Scientist: The site on this target is awkward. Leucines, valines and Trp13 offer greasy surface, but Arg62, Arg66, Lys20 and Lys89 ring it with positive charge, and Glu96 adds a negative spot. A binder has to cover the grease without mishandling the charges. The target is the ArnR1-like winged helix-turn-helix domain-containing protein from Sulfolobaceae: MKFSAVNELHVVWGIALLDKKVRVSLDKIIALLTALNDKGDLPLSESRKIVGDKTSHPVIIRVLERLKVIERYKKGKSHYIKLTELGKKVIAAYHELDKSIFE
The starting binder, a small helical protein and our first template, is: ESSFTLEEMAEILREAIENFRESGGSKEAIAAMEDVYTATIEFIRNYIEKMSSKTMLLIFLKALLKIILIAAAEDAEDEDDWDDDWDQ

Predicted starting complex, target first:
Amino acid sequence: MKFSAVNELHVVWGIALLDKKVRVSLDKIIALLTALNDKGDLPLSESRKIVGDKTSHPVIIRVLERLKVIERYKKGKSHYIKLTELGKKVIAAYHELDKSIFE
Amino acid sequence: ESSFTLEEMAEILREAIENFRESGGSKEAIAAMEDVYTATIEFIRNYIEKMSSKTMLLIFLKALLKIILIAAAEDAEDEDDWDDDWDQ
């Protein structure tokens, strides 16, 4: 099932079309957040495999950190990421929408 | 009824914007995010009596995506990254 954008809301929001420099996709973000929700935390290197793209991975991680959807912490020399409470709310909202589609 | 109310959706969007501000986000990006917030919440409030919970969630998630994309556009111009971490 696809979720068509409400293009008129973009006009109501007062936001012009997105800059072509943006290289993130919802699918990659949702895949990462779902994995974090299932596993609790991930090494940063595993998150790169989930995103599957060297170019977008650092942008996705940094943006999600700045919004505090995820947080980073260090175990020894390795960095890990996990969902924040805000991040748990975000993925819960997505899963609620997903359930409502299959009713 | 949805487990997410309009008030909870507003709180999630506001929290994301405040977190971006605290991270040093530009005034221009923050203003754009606040425009997304205001337009989204006012749209849902104005149509809440005629809107399904599915439609409300969809609009909310698209607003959140817009905030993420605004942040990503600003971040794409940033030169400094933590590239060394992926080697471990």

Colleague: Keep in mind that every structure and outcome here comes from computation; no experiment has checked any of it.

Scientist: Take aspartate in place of the binder's Phe20 (helix 1), with glutamine in place of Ile59, valine in place of Ile70 and glutamine in place of Asp75, all in helix 3. Does this variant retain less affinity for the target than the template?

Colleague: Yes, it is predicted to retain far less, so the template stays. In the template, Phe20 covers target Arg66 and Leu67, Ile59 touches target Leu9, and Asp75 forms a salt bridge with target Arg62; Ile70 has no steady contact. The model finds no reliable placement for the variant, so its new contacts can't be read. One plausible factor is that a small, charged aspartate cannot replace phenylalanine's greasy cover over Leu67.

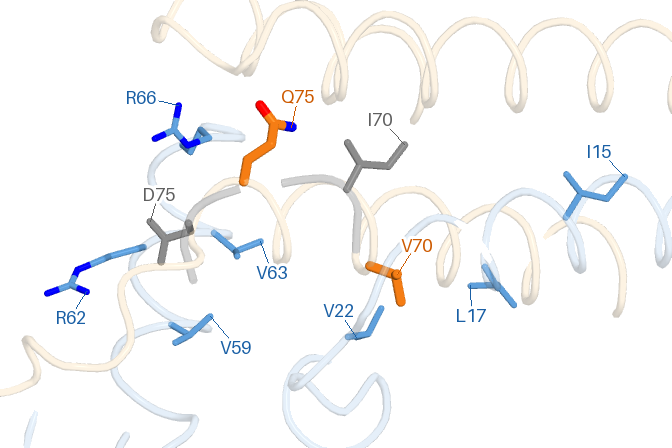
Glutamine in place of Asp75 and valine in place of Ile70, near target Ile15, Leu17, Val22, Val59, Arg62, Val63 and Arg66; old side chains gray, new ones orange, target residues blue. Here and below, any dashes link polar atoms that lie close in one sampled model; the description keeps to bonds found in a majority of the models.

Scientist: Next, leucine in place of both Glu15 and Asn19 in helix 1, with isoleucine in place of Leu57 and valine in place of Ile70 in helix 3. How do these mutations change binding?

Colleague: They are predicted to erode it severely, and the template stays. Asn19's side chain hydrogen-bonds to the backbone of target Leu67, while Glu15 rests on target Leu86 and Leu57 on target Glu96 and Leu97. Again no trustworthy pose emerges. Leucine cannot make asparagine's hydrogen bond, which may be part of the cost, though the four mutations are not separated.

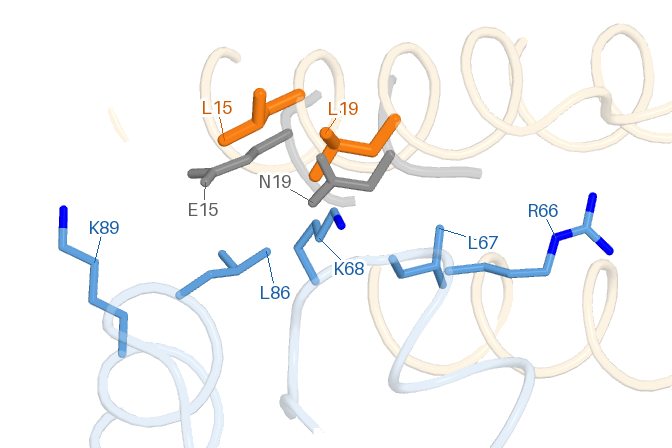
Leucine in place of Asn19 and of Glu15, near target Arg66, Leu67, Lys68, Leu86 and Lys89.

Scientist: Say we engineer in lysine for Ser3 and tyrosine for Phe4, both in the N-terminal loop, plus threonine for Ala63 and glutamine for Lys66 in helix 3. Gain, loss, or no real change?

Colleague: Loss, by the predictions; the template is kept. Tyr4 still covers target Ala92 and Ala93, and Gln66 still lies against target Trp13, while Thr63 mostly loses that tryptophan. The clearest change is at position 3: serine hydrogen-bonds to target Glu96 through both backbone and side chain, and lysine keeps only a faint contact. Losing those bonds probably hurts, despite lysine's favorable charge.

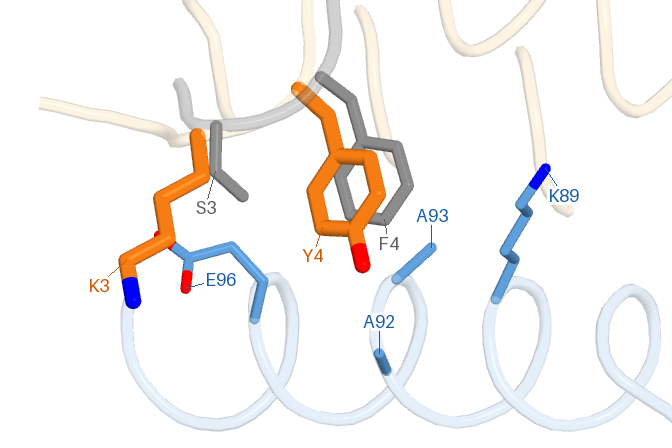
Tyrosine in place of Phe4 and lysine in place of Ser3, near target Lys89, Ala92, Ala93 and Glu96.

Scientist: Now leucine in place of Ala16 in helix 1 and alanine in place of Lys54 at the start of helix 3. Would you expect them to destabilise the complex?

Colleague: No, the complex is predicted to be more stable, and this variant becomes the template. Ala16 only grazes target Leu67 and Leu86; Leu16 sits firmly against Leu86. Lys54 has weak contacts with target Leu97, Ser100 and Ile101, of which Ala54 keeps a trace at Leu97. The larger greasy side chain at 16 may well help, but the binder also shifts, and the pair is untested separately.

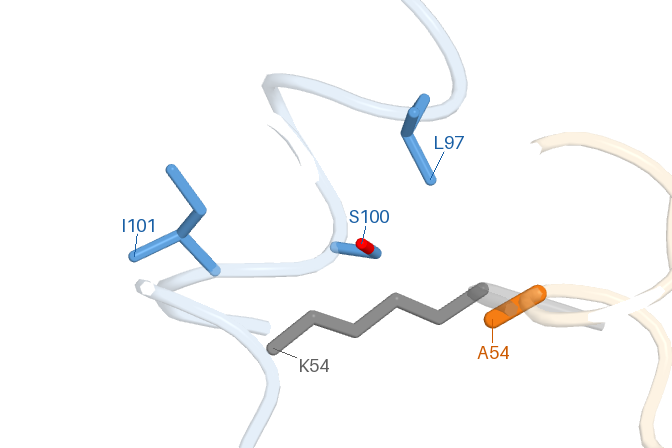
Alanine in place of Lys54, near target Leu97, Ser100 and Ile101.

Scientist: On that new template, four helix 3 mutations: alanine for Leu58, threonine for Ile59, aspartate for Leu65 and isoleucine for Asp75. What would you expect against the target?

Colleague: Stronger binding, probably, according to the model, so this becomes the template. Ala58 keeps target Leu97 but gives up Leu9. Thr59 gains target Trp13. Asp65 drops Leu9 and Trp13, keeps Leu26 and gains a hydrogen bond to target Tyr94. Ile75 trades the salt bridge with target Arg62 for packing across Val59, Arg62, Val63 and Arg66. That wider greasy contact could contribute, but the gain belongs to the set.

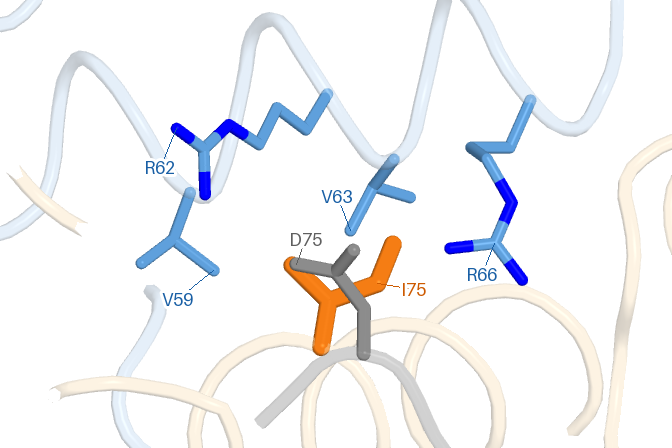
Isoleucine in place of Asp75, near target Val59, Arg62, Val63 and Arg66.

Scientist: Imagine a binder differing from this template only by phenylalanine for Glu15 (helix 1) and Ala39 (helix 2), with methionine for Leu61 and tryptophan for Ile68 (helix 3). How would its affinity compare?

Colleague: Lower, by prediction, so the template stays. Phe15 remains on target Leu86. Phe39 swaps target Val12 for Phe3, and Met61 keeps Tyr94 but loses Ala93 and Leu97. Trp68 actually spreads from Leu26 alone to Ile29, Leu67, Val69 and Val90 as well. The contacts don't settle why this loses; extra contact evidently doesn't guarantee a better prediction.

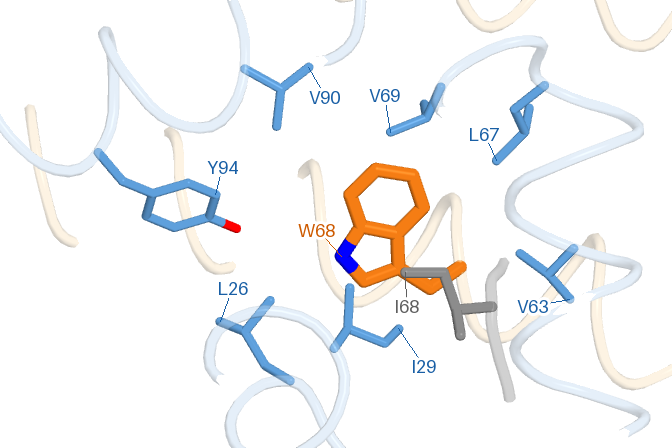
Tryptophan in place of Ile68, near target Leu26, Ile29, Val63, Leu67, Val69, Val90 and Tyr94.

Scientist: Staying in helix 3: tyrosine for Ala63, alanine for Leu64, methionine for Ala73 and valine for Ile75. Does this variant retain less affinity than the template?

Colleague: Yes, it is predicted to retain less, and the template holds. Leu64 covers target Val90 and Tyr94; Ala64 reaches neither. Tyr63 has no steady contact, Met73 moves from target Lys20 to Leu17, and Val75 keeps Val59, Arg62 and Val63 but loses Arg66. The likeliest reason is lost greasy surface where side chains shrink, at 64 and perhaps 75.

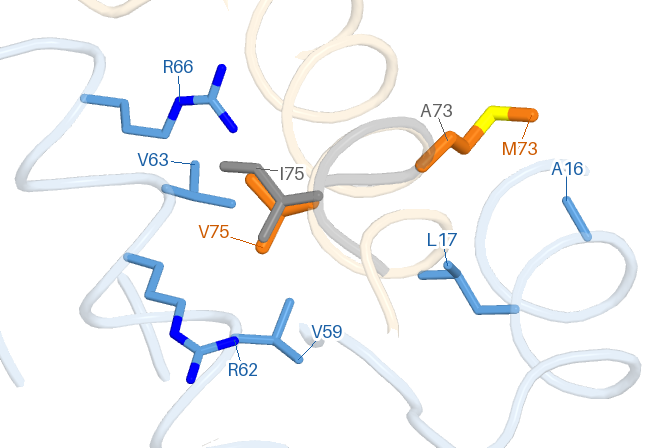
Valine in place of Ile75 and methionine in place of Ala73, with the old binder laid onto the new pose, near target Ala16, Leu17, Val59, Arg62, Val63 and Arg66.

Scientist: Then phenylalanine in place of Leu61 in helix 3 and aspartate in place of Glu79 in the C-terminal loop. How does this pair change binding?

Colleague: It is predicted to leave binding about as it is, so the template stays. Phe61 keeps target Ala93 and Tyr94 and exchanges Leu97 for Leu26. Asp79 loses Glu79's salt bridge with target Arg23, perhaps because its side chain is shorter. That salt bridge seems to matter little here.

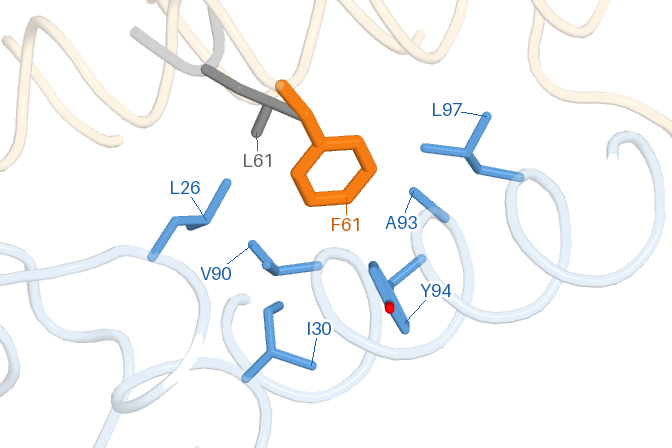
Phenylalanine in place of Leu61, near target Leu26, Ile30, Val90, Ala93, Tyr94 and Leu97.

Scientist: Say we engineer methionine for Phe20 and threonine for Ser23, both in helix 1. Gain, loss, or no real change?

Colleague: No real change is predicted, and the template is kept. Met20 still covers target Arg66 and Leu67. Ser23's side chain bonds to the backbone of Arg66; Thr23 keeps that and adds hydrogen bonds with the same arginine. Both replacements probably pass because they preserve the character of the originals: greasy at 20, a small hydroxyl at 23.

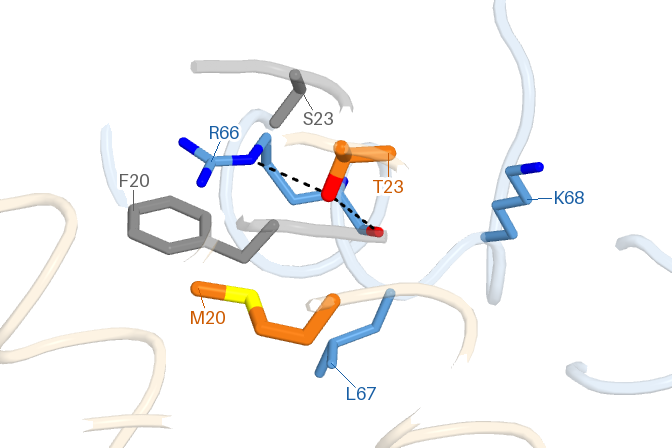
Threonine in place of Ser23 and methionine in place of Phe20, near target Arg66, Leu67 and Lys68.

Scientist: Now isoleucine for Leu16 and tyrosine for Ser23 in helix 1, tryptophan for Tyr47 in helix 2, and phenylalanine for Leu64 in helix 3. Would you expect them to destabilise the complex?

Colleague: Yes, the complex is predicted to be less stable, so the template stays. Ile16 keeps target Leu67 and Leu86, and Phe64 keeps Val90 and Tyr94 while adding Val69. But Tyr23 loses the hydrogen bond to Arg66's backbone, and Trp47 loses target Ala5. Tyrosine's bulk at 23 is a reasonable suspect, not a proven one.

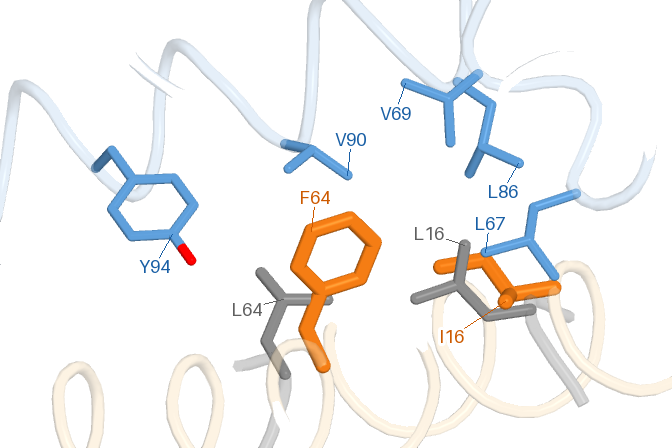
Isoleucine in place of Leu16 and phenylalanine in place of Leu64, near target Leu67, Val69, Leu86, Val90 and Tyr94.

Scientist: What would you expect from phenylalanine for Leu61 together with asparagine for Leu69, both in helix 3?

Colleague: Roughly unchanged binding, the model says; the template remains. Phe61 again trades target Leu97 for Leu26. Leu69 packs against target Val22 and Leu26, whereas Asn69 lies on Arg23 and its side chain hydrogen-bonds to the backbone of Val24. That polar bond may offset the lost greasy contact.

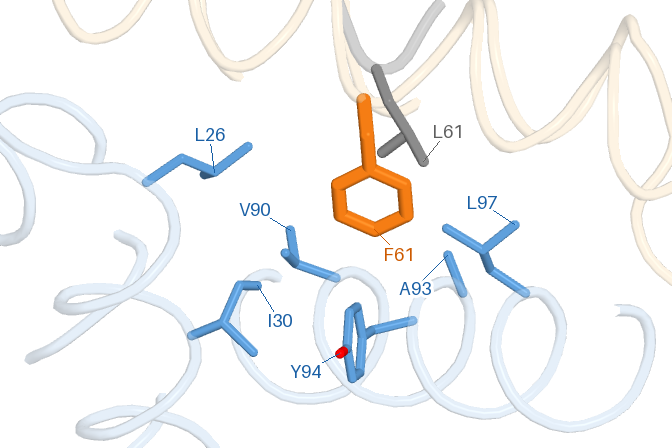
Phenylalanine in place of Leu61, near target Leu26, Ile30, Val90, Ala93, Tyr94 and Leu97.

Scientist: Picture the template changed only by methionine for Phe4 in the N-terminal loop and proline for Lys62 within helix 3. How would its affinity compare?

Colleague: Comparable, by prediction, so the template stands. Met4 keeps target Ala93 but loses Ala92 and Glu96, and Pro62 loses Trp13. Proline usually disturbs a helix, so the lack of a penalty is surprising, and the contacts don't explain it.

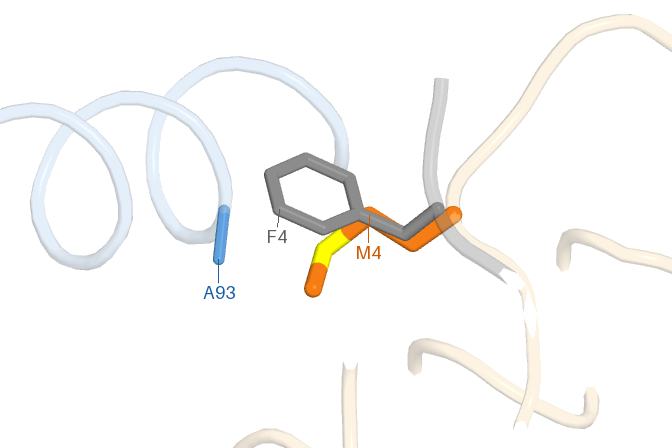
Methionine in place of Phe4, with the old binder laid onto the new pose, near target Ala93.

Scientist: Next, glutamate for Leu61 in helix 3 and glycine for Asp87 in the C-terminal loop. Does this variant retain less affinity than the template?

Colleague: No, it is predicted to retain about the same; the template stays. Glu61 still lies against target Ala93, Tyr94 and Leu97, perhaps through the carbon-rich part of its side chain. Asp87 has no steady contact, and Gly87 only brushes target Leu44 and His79.

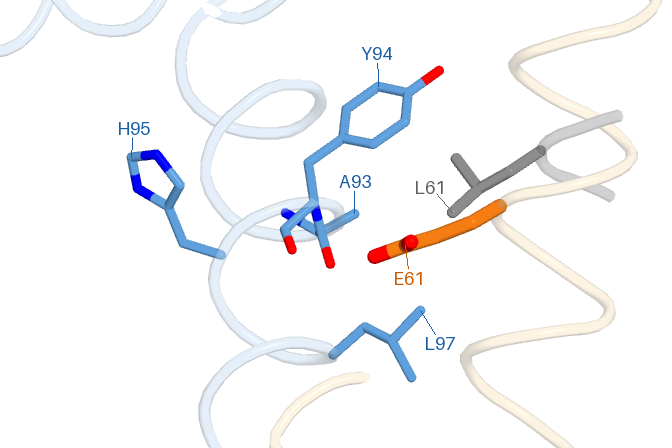
Glutamate in place of Leu61, near target Ala93, Tyr94, His95 and Leu97.

Scientist: How do phenylalanine for Leu64 and arginine for Ala71, both in helix 3, change binding?

Colleague: They are predicted to erode it badly, and the template is kept. Phe64 holds on to target Val90 and Tyr94. Ala71 barely meets target Val63; Arg71 packs there but also crowds Arg66, and the binder's Phe20 loses both Arg66 and Leu67. Repulsion between two positive charges is the likely culprit, though the pair was not split.

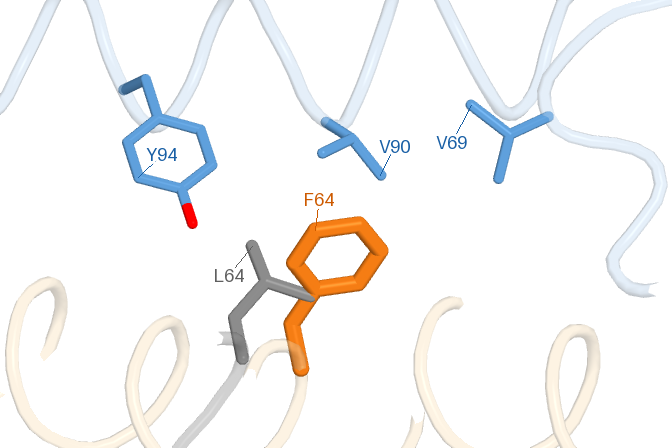
Phenylalanine in place of Leu64, near target Val69, Val90 and Tyr94.

Scientist: Say we engineer arginine for Glu79 and isoleucine for Gln88, both in the C-terminal loop. Gain, loss, or no real change?

Colleague: No real change, by prediction, and the template stays. Arg79 gives up the salt bridge with target Arg23 but packs on target Thr55 and hydrogen-bonds to its backbone. Ile88 has only weak contacts where Gln88 packs on His79. The new bond at 79 may compensate for the old one.

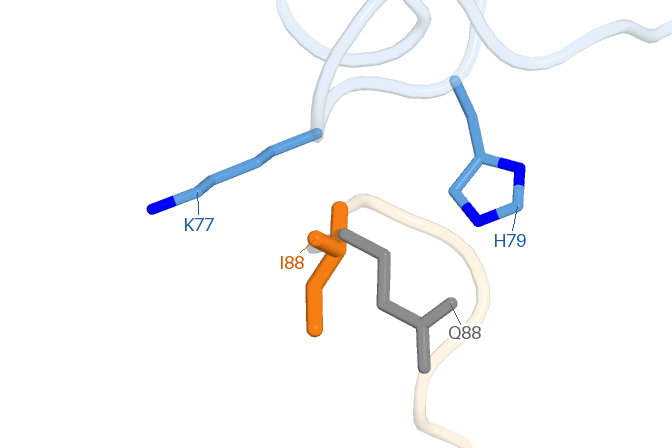
Isoleucine in place of Gln88, near target Lys77 and His79.

Scientist: Then arginine for Ser3 in the N-terminal loop, isoleucine for Asn19 in helix 1, threonine for Leu69 in helix 3 and tryptophan for Glu79 in the C-terminal loop. Would you expect them to destabilise the complex?

Colleague: Yes, it is predicted to be less stable, so the template holds. Arg3 loses target Glu96 altogether. Ile19 still packs on Leu67 and Lys68 but cannot make asparagine's hydrogen bond. Thr69 loses Val22 and Leu26, while Trp79 finds Pro58 and Val59. The lost hydrogen bonds at 3 and 19 probably outweigh tryptophan's new contacts.

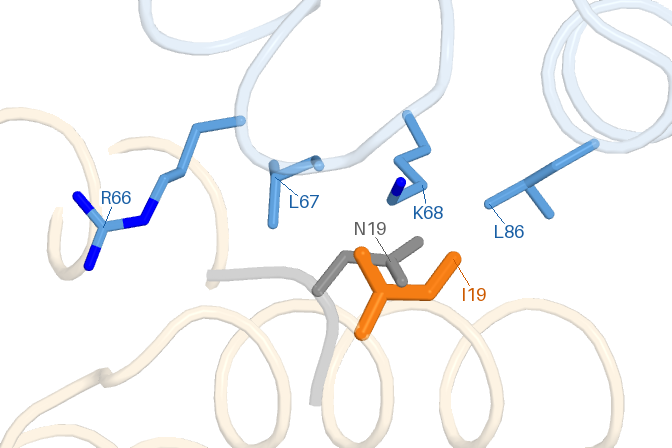
Isoleucine in place of Asn19, near target Arg66, Leu67, Lys68 and Leu86.

Scientist: What would you expect from arginine for Leu57 in helix 3 with glutamine for Glu79 in the C-terminal loop?

Colleague: Weaker binding, likely, on the model's evidence; the template stays. Arg57 keeps target Leu97 and gains a salt bridge with target Asp98, but loses its packing on Glu96. Gln79 loses Arg23, a loss that looked harmless with aspartate there. Suspicion therefore falls on placing a charge at greasy position 57, without proof.

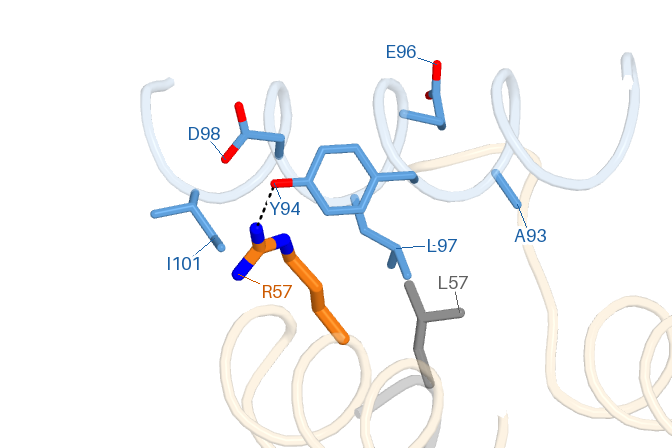
Arginine in place of Leu57, near target Ala93, Tyr94, Glu96, Leu97, Asp98 and Ile101.

Scientist: Imagine the template with only methionine for Ala39 in helix 2 and threonine for Ala58 in helix 3. How would its affinity compare?

Colleague: Roughly unchanged, by prediction, so the template is not replaced. Met39 loses target Val12, and Thr58 only grazes Leu97. Neither small contact appears decisive.

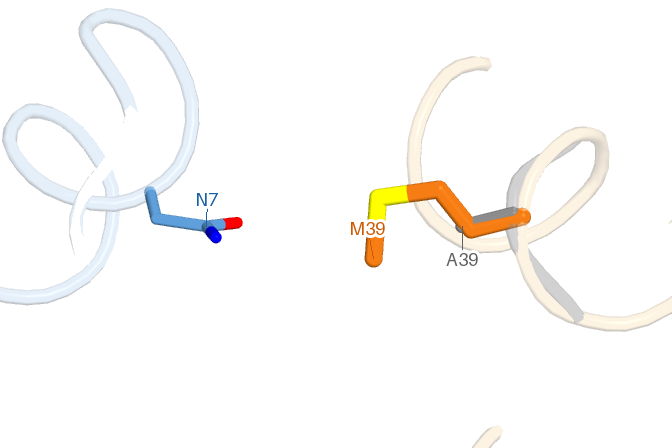
Methionine in place of Ala39, with the old binder laid onto the new pose, near target Asn7.

Scientist: Which design is best overall, then?

Colleague: The one carrying Leu16, Ala54, Ala58, Thr59, Asp65 and Ile75, predicted to bind better than the start: ESSFTLEEMAEILRELIENFRESGGSKEAIAAMEDVYTATIEFIRNYIEKMSSATMLATFLKALDKIILIAAAEIAEDEDDWDDDWDQ

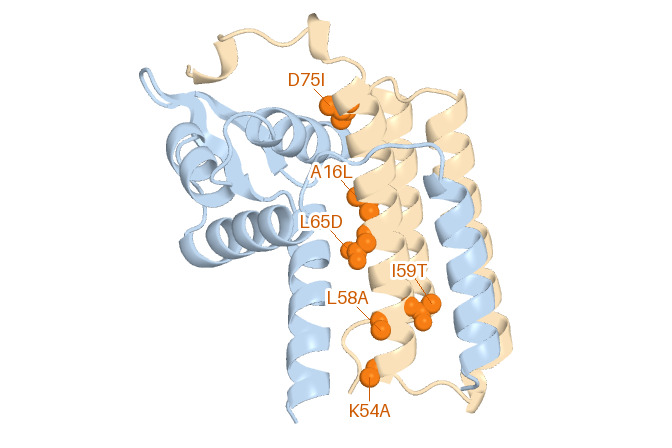
The whole final complex, target pale blue and binder pale orange, with side chains that differ from the start as orange spheres.

Scientist: What does this target want from a binder?

Colleague: The predictions favor greasy side chains on helix 1 at 16 and 20, over target Leu67 and Leu86, with asparagine at 19 and a small hydroxyl residue at 23 for the hydrogen bonds beside them. Serine at 3 suits Glu96; lysine and arginine there both appear in losing sets. On helix 3, leucine is the safest choice at 57 and 64, and isoleucine at 75 fits the valines and arginines around it. Aspartate at 65, bonded to Tyr94, came in with a winning set, so its own share is unknown.

Scientist: And what should I avoid or not worry about?

Colleague: Avoid a positive charge at 71, facing Arg66, and be wary of aspartate at 20. Positions 61 and 79 look forgiving: each accepts quite different side chains without a predicted loss, though some substitutions there sit in losing sets. Helix 2's contacts with Trp13 and Val12 vanish in neutral and losing variants alike, so they are poor guides. Most mutations came in groups, so treat these as leads to test one at a time.